A loop tyrosine, followed directly by an aspartate and an arginine, marks this site on the RRM domain of mouse RNA-binding protein 15. The binder is an antibody Fv. All structures and binding outcomes here come from computation, not measurement.

Target sequence: KTLKISELGSQLSDEAVEDGLFHEFKRFGDVSVKISHLSGSGSGDERVAFVNFRRPEDARAAKHARGRLVLYDRPLKIEAVYV

Starting design: VH: QVQLQQSGPRLVRPSQTLSLTCAISGDSITSTDVSWSWIRQSPSRGLEWLGRTYYDEEWYNDYAVSVKSRITVNPDTSRNQFTLQLNSVTPEDTALYYCARKIYDAEYGDKQYFDYWGQGTLVTVSS VL: QSALTQPASVSGSPGQSITISCTGTSSLIGDLNLLNWYQQHPDKAPKVLLYEVSKRPSGVSSRFSGSKSGNTASLTISGLQAEDQADYHCSSPTPGPSTVFGGGTKLTVL

Co-folded model of the target and the binder:
Amino acid sequence: KTLKISELGSQLSDEAVEDGLFHEFKRFGDVSVKISHLSGSGSGDERVAFVNFRRPEDARAAKHARGRLVLYDRPLKIEAVYV
Amino acid sequence: QVQLQQSGPRLVRPSQTLSLTCAISGDSITSTDVSWSWIRQSPSRGLEWLGRTYYDEEWYNDYAVSVKSRITVNPDTSRNQFTLQLNSVTPEDTALYYCARKIYDAEYGDKQYFDYWGQGTLVTVSS
Amino acid sequence: QSALTQPASVSGSPGQSITISCTGTSSLIGDLNLLNWYQQHPDKAPKVLLYEVSKRPSGVSSRFSGSKSGNTASLTISGLQAEDQADYHCSSPTPGPSTVFGGGTKLTVL
């Protein structure tokens, strides 16, 4: 089960995004984080991240977590992309 | 334009609750991509972010660790305002309190700053 | 005692350039470009002066510029004017939801 994180902006490095998201989501279960740059431009404005959980129930818990998840003060825009 | 108007008592006794209100005009408290914060300023600590509330399909709150056990920030959609409640105050809570809006607008080059502030309310905690 | 350190005061004469520093950590300054500067005149609320280290909002004079090197951000005011006399605060988000402000710098125009 995978969550898509968008609206990451351009002012964090891929490493900062990956590490920040890993730490934010690992408390829900086993996760991996992958950064994708849309349109091939390399612009941070078109960057999304995928947070993949081994268990679907953990992904659901993370999406509906009490309190909104954030990364450097910015609230995360989270979508489920696989069932 | 957007204006934030503060109100509330300026003198509070130790151990009581400090309560302030921030009324919003020119914007809605449920606007997306913004958050509504309380920030205070004192000579000893400078500017200090206290907490926020914001709406994204439902209401969320975040609070600074230093005040987390004593603070509540509540939105009031019907009056388009939000409040600060800080319990069990001491003289260390004497400060100039501001409410402020923070914008998170990627369209404006990843803007992430406080763009509108209230006029400030000096609150003295004293016997 | 803020995690962002600024000099308590700086001074300059009209027409000079001055620089105000803001030193922090890699998680507040070095690894991201989200540091902001606020200008605060006496008895007024702060007003954003620069965002993303060096970007100016509409209406802010090009005399104000920003940069960073390592874990230190700098605000430079060129062509110093009397109305620049104010307090200046740097600010950055933490990795979580909090915002940290520097201790502030009082600029005196002589």

Antibody residues carry H: for heavy chain or L: for light chain, while target residues have no prefix. Numbering is sequential along each chain.

At the start, L:Leu32, L:Pro93 and L:Pro95 surround Tyr72, and H:Arg52 and H:Lys102 form salt bridges with Asp73. CDR-H2 lies against Arg68, and CDR-L1 meets Gln11. Each round mutates the template, meaning the best design so far, and is compared with it.

Round 1 makes L:Asn33Ser, and computed binding holds level. Serine loses a hydrogen bond to Gln11 but keeps the packing and the backbone pairing, while H:Asp110 gains a bond to Gln11 that may compensate. The starting design remains the template.

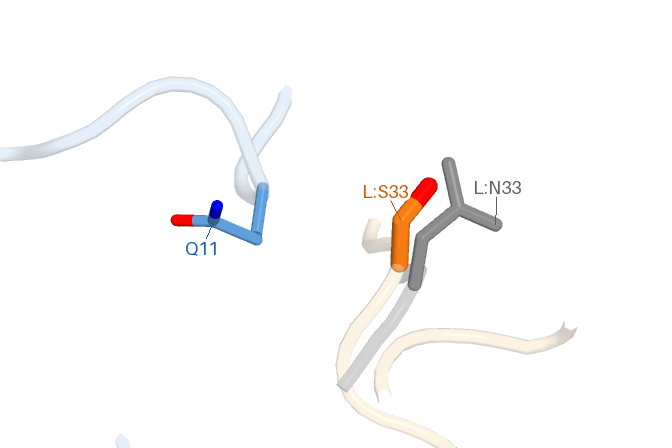
L:Asn33Ser beside Gln11, with the old side chain gray, the new one orange and target residues blue. The close-ups each come from a single predicted structure, whose polar contacts are dashed; some don't hold up in repeat predictions, and the text doesn't count them.

With H:Glu107Lys/L:Leu32Val in round 2, predicted affinity rises. The shorter valine still touches Leu12 and Tyr72, and L:Leu34 now reaches Tyr72 too, although H:Asp110 lets go of Gly9 and Ser10. Neither residue at H:107 makes a lasting target contact. A snugger fit around the tyrosine is plausible, but the mutations' effects cannot be separated. Both enter the template.

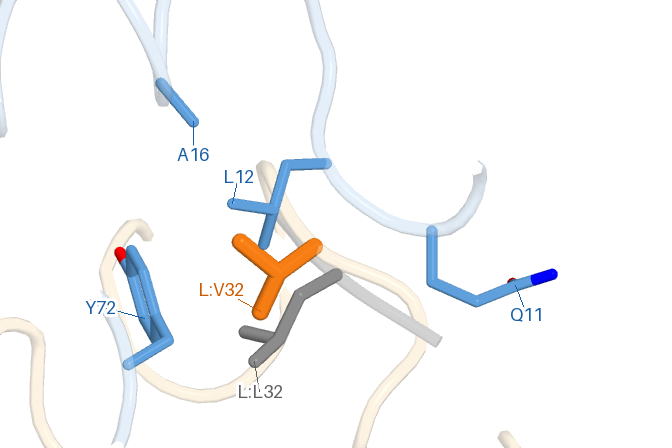
L:Leu32Val among Gln11, Leu12, Ala16 and Tyr72.

H:Tyr60His, in round 3, leaves predicted affinity about the same. Tyrosine rests on Gly67 and Arg68, whereas the smaller histidine only grazes them and Arg66. Looser packing here seems tolerable, but the template keeps tyrosine.

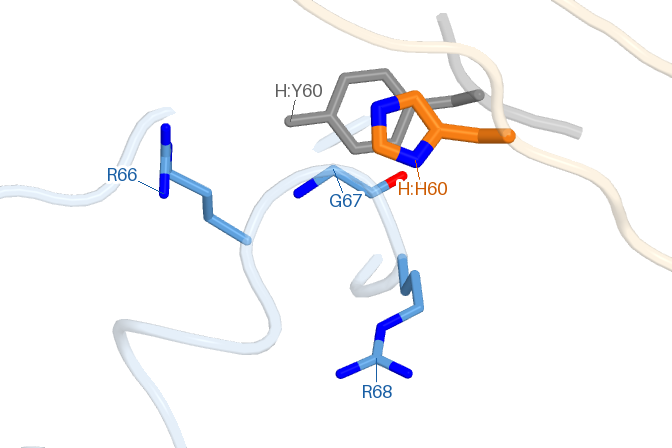
H:Tyr60His near Arg66, Gly67 and Arg68.

Round 4 brings L:Pro93Tyr/L:Pro97His, and computed binding goes down. The tyrosine extends its contact from Tyr72 to Asp73, and the histidine stays on Val70 while adding a hydrogen bond to Glu24. Elsewhere, L:Glu52 loses its bond to Gln11. A large ring at L:93 may fit poorly, though neither mutation is tested alone. The pair is dropped.

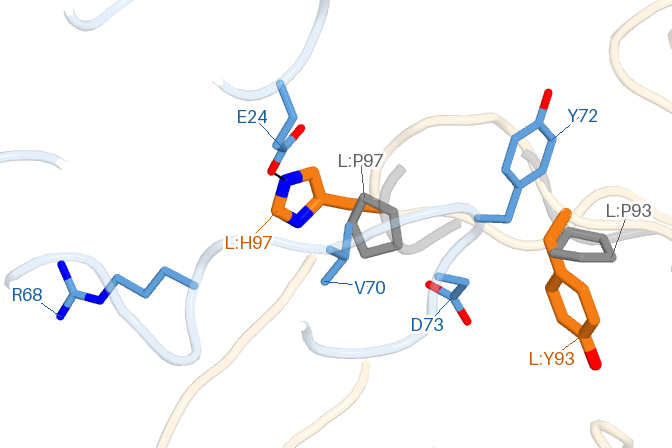
L:Pro93Tyr/L:Pro97His with Glu24, Val70, Tyr72 and Asp73.

In round 5, H:Gly109Glu makes little difference to computed binding. Glycine brushes Gly9, Gln11 and Arg74, while glutamate finds no stable partner. New hydrogen bonds from H:Asp110 to Ser10 and Gln11 bring no net benefit, so glycine stays.

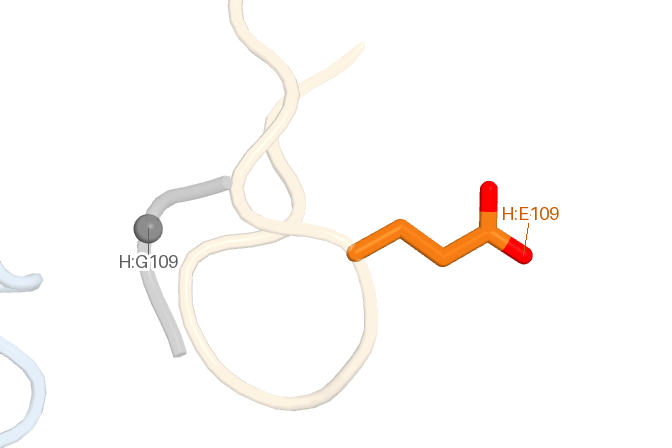
H:Gly109Glu, with the old binder laid onto the new pose and no target residue close enough to draw.

Round 6, L:Val32Pro/L:Pro93Thr, is predicted to weaken binding greatly. Both original residues press against Tyr72, and the valine also meets Leu12. The variant cannot be placed reliably on the target, so its contacts are unknown. Proline restricts the backbone, and adding one while removing another could reshape the loops around Tyr72. Neither is kept.

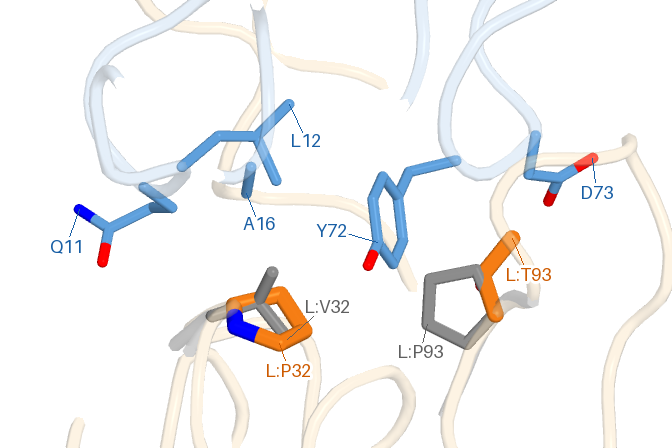
L:Val32Pro/L:Pro93Thr laid onto the earlier design's pose, near Leu12, Tyr72 and Asp73.

After H:Arg52Asp/L:Asn33Thr in round 7, predicted affinity falls steeply. In the template, the arginine forms a salt bridge with Asp73 and bonds to its backbone, while the asparagine pairs with Gln11. No dependable complex emerges for the variant. Aspartate may repel Asp73, or branched threonine may disturb the backbone pairing. The template stands.

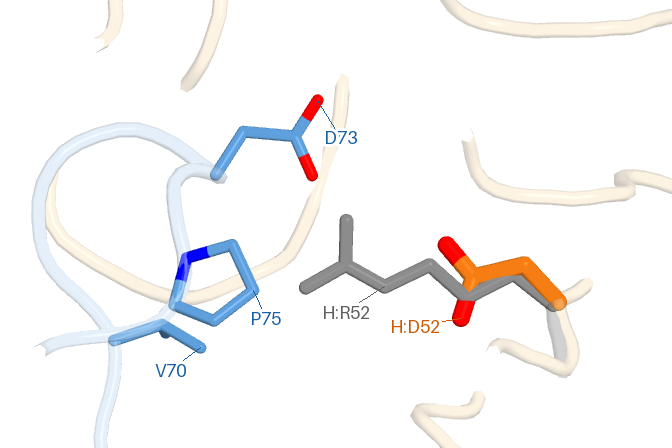
H:Arg52Asp laid onto the earlier design's pose, near Val70, Asp73 and Pro75.

Round 8 combines H:Tyr60His/L:Pro97Gln, and computed binding goes down. Histidine leaves Gly67 but bonds to the Arg68 backbone, and glutamine touches Val70 as proline does. Since H:Tyr60His alone is neutral, suspicion falls on the glutamine or the combination. Glutamine may give up proline's rigidity without gaining a partner. Both are set aside.

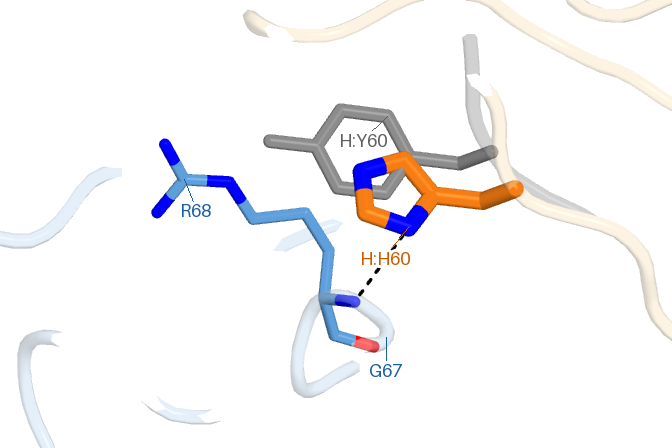
H:Tyr60His beside Gly67 and Arg68.

With H:Lys102Phe/H:Tyr104Phe in round 9, predicted affinity hardly moves. Asp73 loses its salt bridges to H:Lys102 and H:Arg52 and its hydrogen bond from H:Tyr104. Instead, H:Phe102 lies against Asp73 and H:Phe104 against Pro75. Packing can apparently stand in for these polar contacts, perhaps because burying charges has its own cost. The template is unchanged.

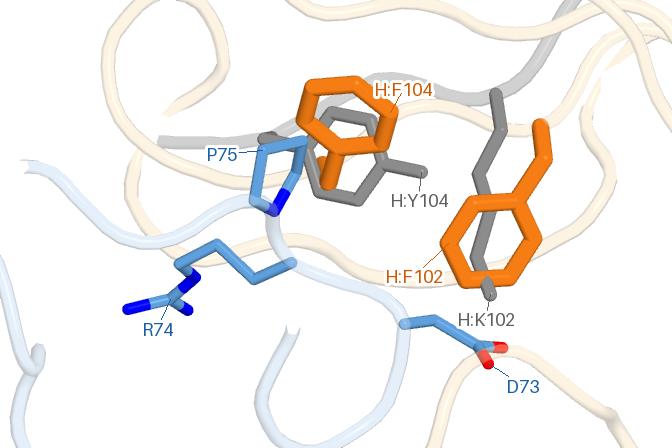
H:Lys102Phe/H:Tyr104Phe with Asp73, Arg74 and Pro75.

Round 10 tries H:Gly109Gln/L:Pro95Val, and computed binding stays much the same. Glutamine, like glutamate at H:109, settles on nothing. Valine reproduces proline's packing and backbone hydrogen bond with Tyr72, suggesting that another compact nonpolar residue can serve there. Neither is carried forward.

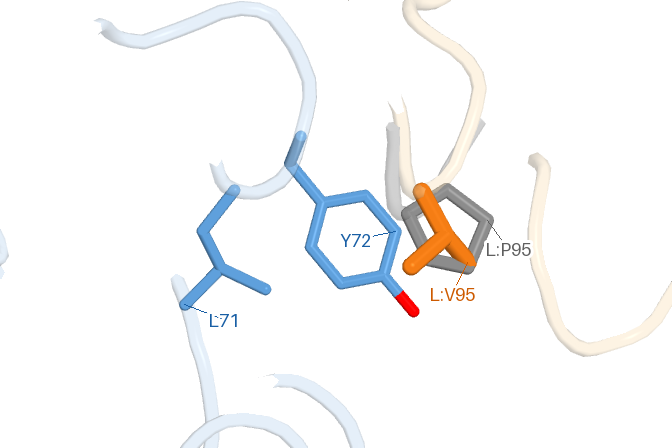
L:Pro95Val beside Leu71 and Tyr72.

L:Ser27Gly/L:Gly96Asn, in round 11, is predicted to weaken binding. The backbone at L:27 still bonds to Tyr72. Asparagine, however, loses glycine's backbone bond with Asp73, and neighbouring L:Pro95 loses its own with Tyr72. Glycine permits backbone angles that this loop may need, although L:Ser27Gly could also contribute. The pair is discarded.

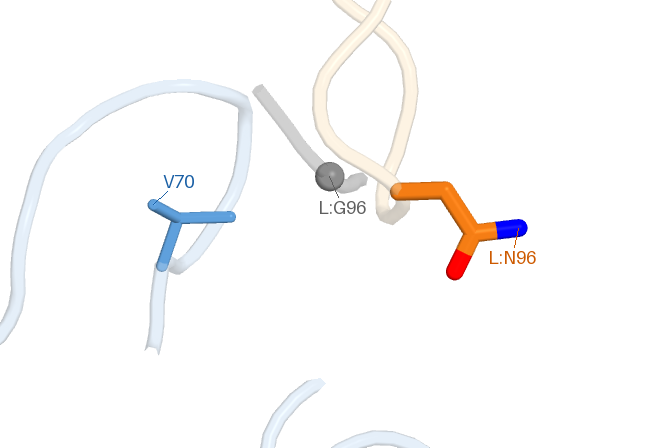
L:Gly96Asn near Val70.

Round 12 makes H:Tyr108Asp, with predicted affinity essentially unchanged. Tyrosine only skims Gly9 and Ser10, and aspartate has no persistent contact, so the ring seems to contribute little. The template stays as it is.

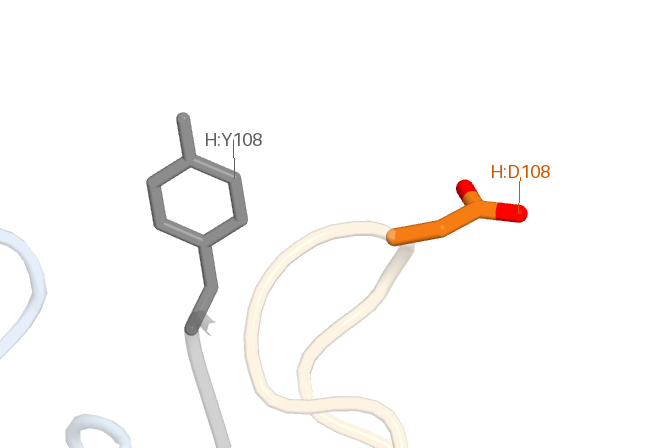
H:Tyr108Asp, with the old binder laid onto the new pose and no target residue within drawing range.

With H:Gln112Phe in round 13, computed binding goes down. Glutamine hydrogen-bonds to the Tyr72 backbone. Phenylalanine spreads across Tyr72, Asp73 and Arg74 but cannot make that bond. The extra packing apparently fails to repay the loss of a polar partner, and glutamine is retained.

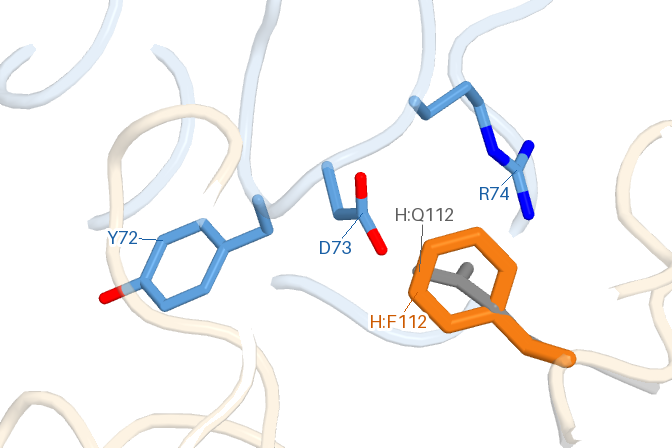
H:Gln112Phe against Tyr72, Asp73 and Arg74.

Round 14, L:Pro97Arg, is predicted to strengthen binding. Arginine keeps the Val70 contact while adding a salt bridge with Glu24 and a hydrogen bond to the Arg68 backbone. These gains seem to outweigh the nearby positive charge of Arg27. Its reach and charge may set it apart from histidine and glutamine at this position. It joins the template.

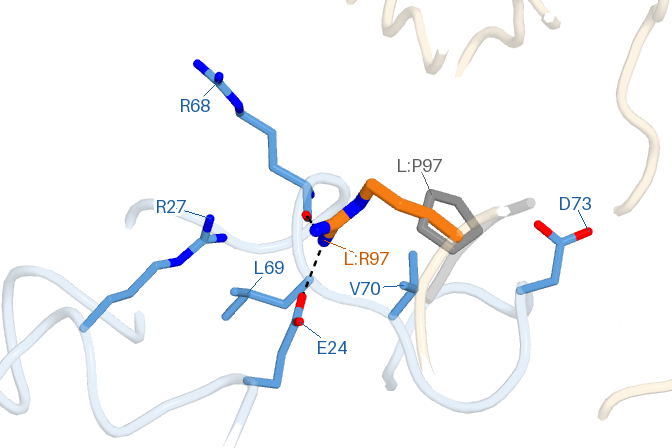
L:Pro97Arg among Glu24, Arg27, Arg68 and Val70.

In round 15, H:Arg52Asn/H:Tyr108Gly sends computed binding up. Asparagine gives up arginine's salt bridge and hydrogen bond with Asp73. Glycine trades a faint contact with Ser10 for faint ones with Glu7, Gly9 and Arg74. Elsewhere, H:Tyr54 gains a hydrogen bond to Arg68, and H:Asp110 gains one to Ser10. The mutated residues' own contacts do not explain the result, though smaller side chains may let the loops settle. Both pass into the template.

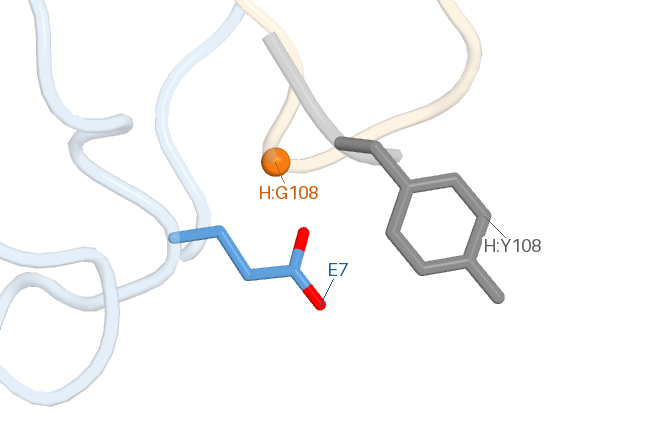
H:Tyr108Gly near Glu7, with the old binder laid onto the new pose.

Round 16 introduces H:Ala106Val, and predicted affinity falls. Alanine's backbone hydrogen bond to Arg74 gives way to simple packing. H:Asp105 also loses its backbone bond to Arg74, and H:Tyr54 comes off Arg68. The branched side chain probably displaces the loop, so alanine stays.

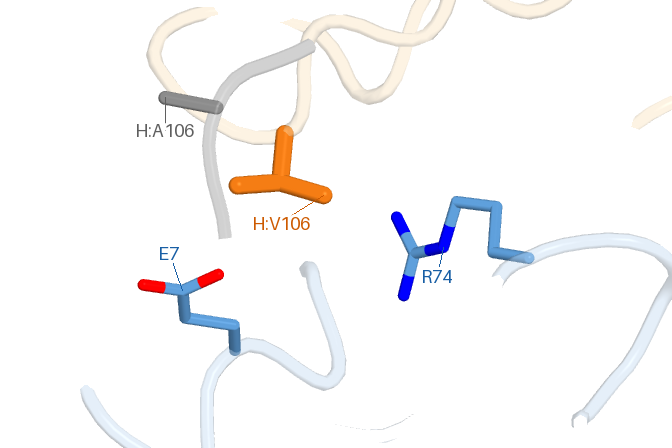
H:Ala106Val near Glu7 and Arg74, with the old binder laid onto the new pose.

With H:Tyr60Ala/L:Asn33Leu in round 17, computed binding goes down sharply. Alanine loses Arg68 and scarcely reaches Gly67. Leucine keeps the packing and backbone pairing with Gln11 but loses the side-chain hydrogen bond. The bonds from H:Tyr54 to Arg68 and H:Tyr104 to Asp73 also disappear. Since histidine at H:60 and serine at L:33 are tolerated in earlier rounds, losing the ring entirely or adding nonpolar bulk could be responsible. Neither mutation is adopted.

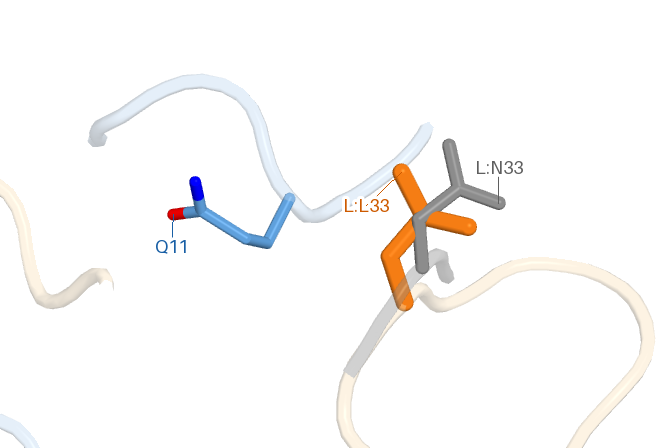
L:Asn33Leu beside Gln11.

Round 18, H:Tyr54Thr/H:Asp105Arg, is predicted to weaken binding. Threonine loses tyrosine's packing and hydrogen bond with Arg68. Arginine gains a salt bridge with Glu7, but the backbone bonds from H:105 and H:Gly109 to Arg74 vanish. Either loss could outweigh the new charge pair, and the template is retained.

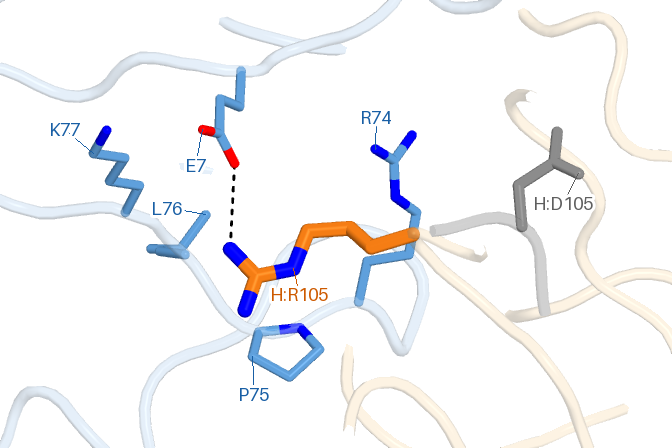
H:Asp105Arg with Glu7, Arg74, Pro75, Leu76 and Lys77.

The best design overall is the template from round 15, carrying H:Arg52Asn/H:Glu107Lys/H:Tyr108Gly/L:Leu32Val/L:Pro97Arg. Its predicted binding is far stronger than the starting design's, and its interface is modelled with moderate confidence.

Final design: VH: QVQLQQSGPRLVRPSQTLSLTCAISGDSITSTDVSWSWIRQSPSRGLEWLGNTYYDEEWYNDYAVSVKSRITVNPDTSRNQFTLQLNSVTPEDTALYYCARKIYDAKGGDKQYFDYWGQGTLVTVSS VL: QSALTQPASVSGSPGQSITISCTGTSSLIGDVNLLNWYQQHPDKAPKVLLYEVSKRPSGVSSRFSGSKSGNTASLTISGLQAEDQADYHCSSPTPGRSTVFGGGTKLTVL

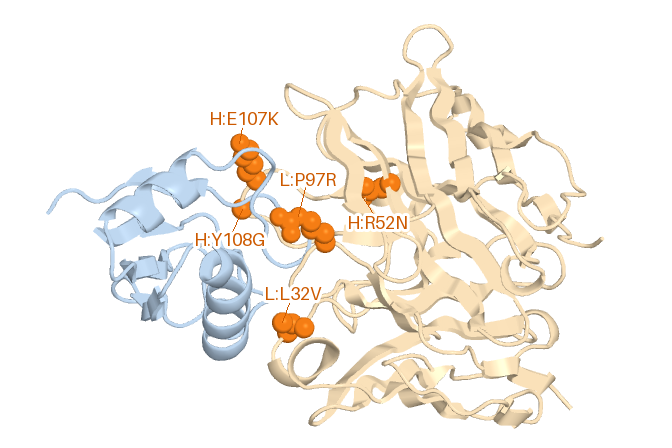
The final complex, with the target pale blue, the binder pale orange and side chains that differ from the start as orange spheres.

For this target, the predictions favor compact nonpolar residues around Tyr72: L:Val32, L:Leu34, L:Pro93, and proline or valine at L:95. They also favor hydrogen bonds to that loop's backbone, supplied by L:Gly96 and H:Gln112. Arg74 is best met by the CDR-H3 backbone, with a small residue at H:106. Rings at H:54 and H:60 appear to suit Arg68, a small polar residue at L:33 suits Gln11, and arginine at L:97 reaches across Val70 to Glu24. Salt bridges to Asp73 appear replaceable, and H:108 and H:109 tolerate varied side chains.

The predictions disfavor bulk that costs hydrogen bonds at H:106 or H:112. Less certainly, because the evidence comes from paired mutations, they argue against an acid at H:52, proline at L:32, and replacing L:Pro93 or L:Gly96.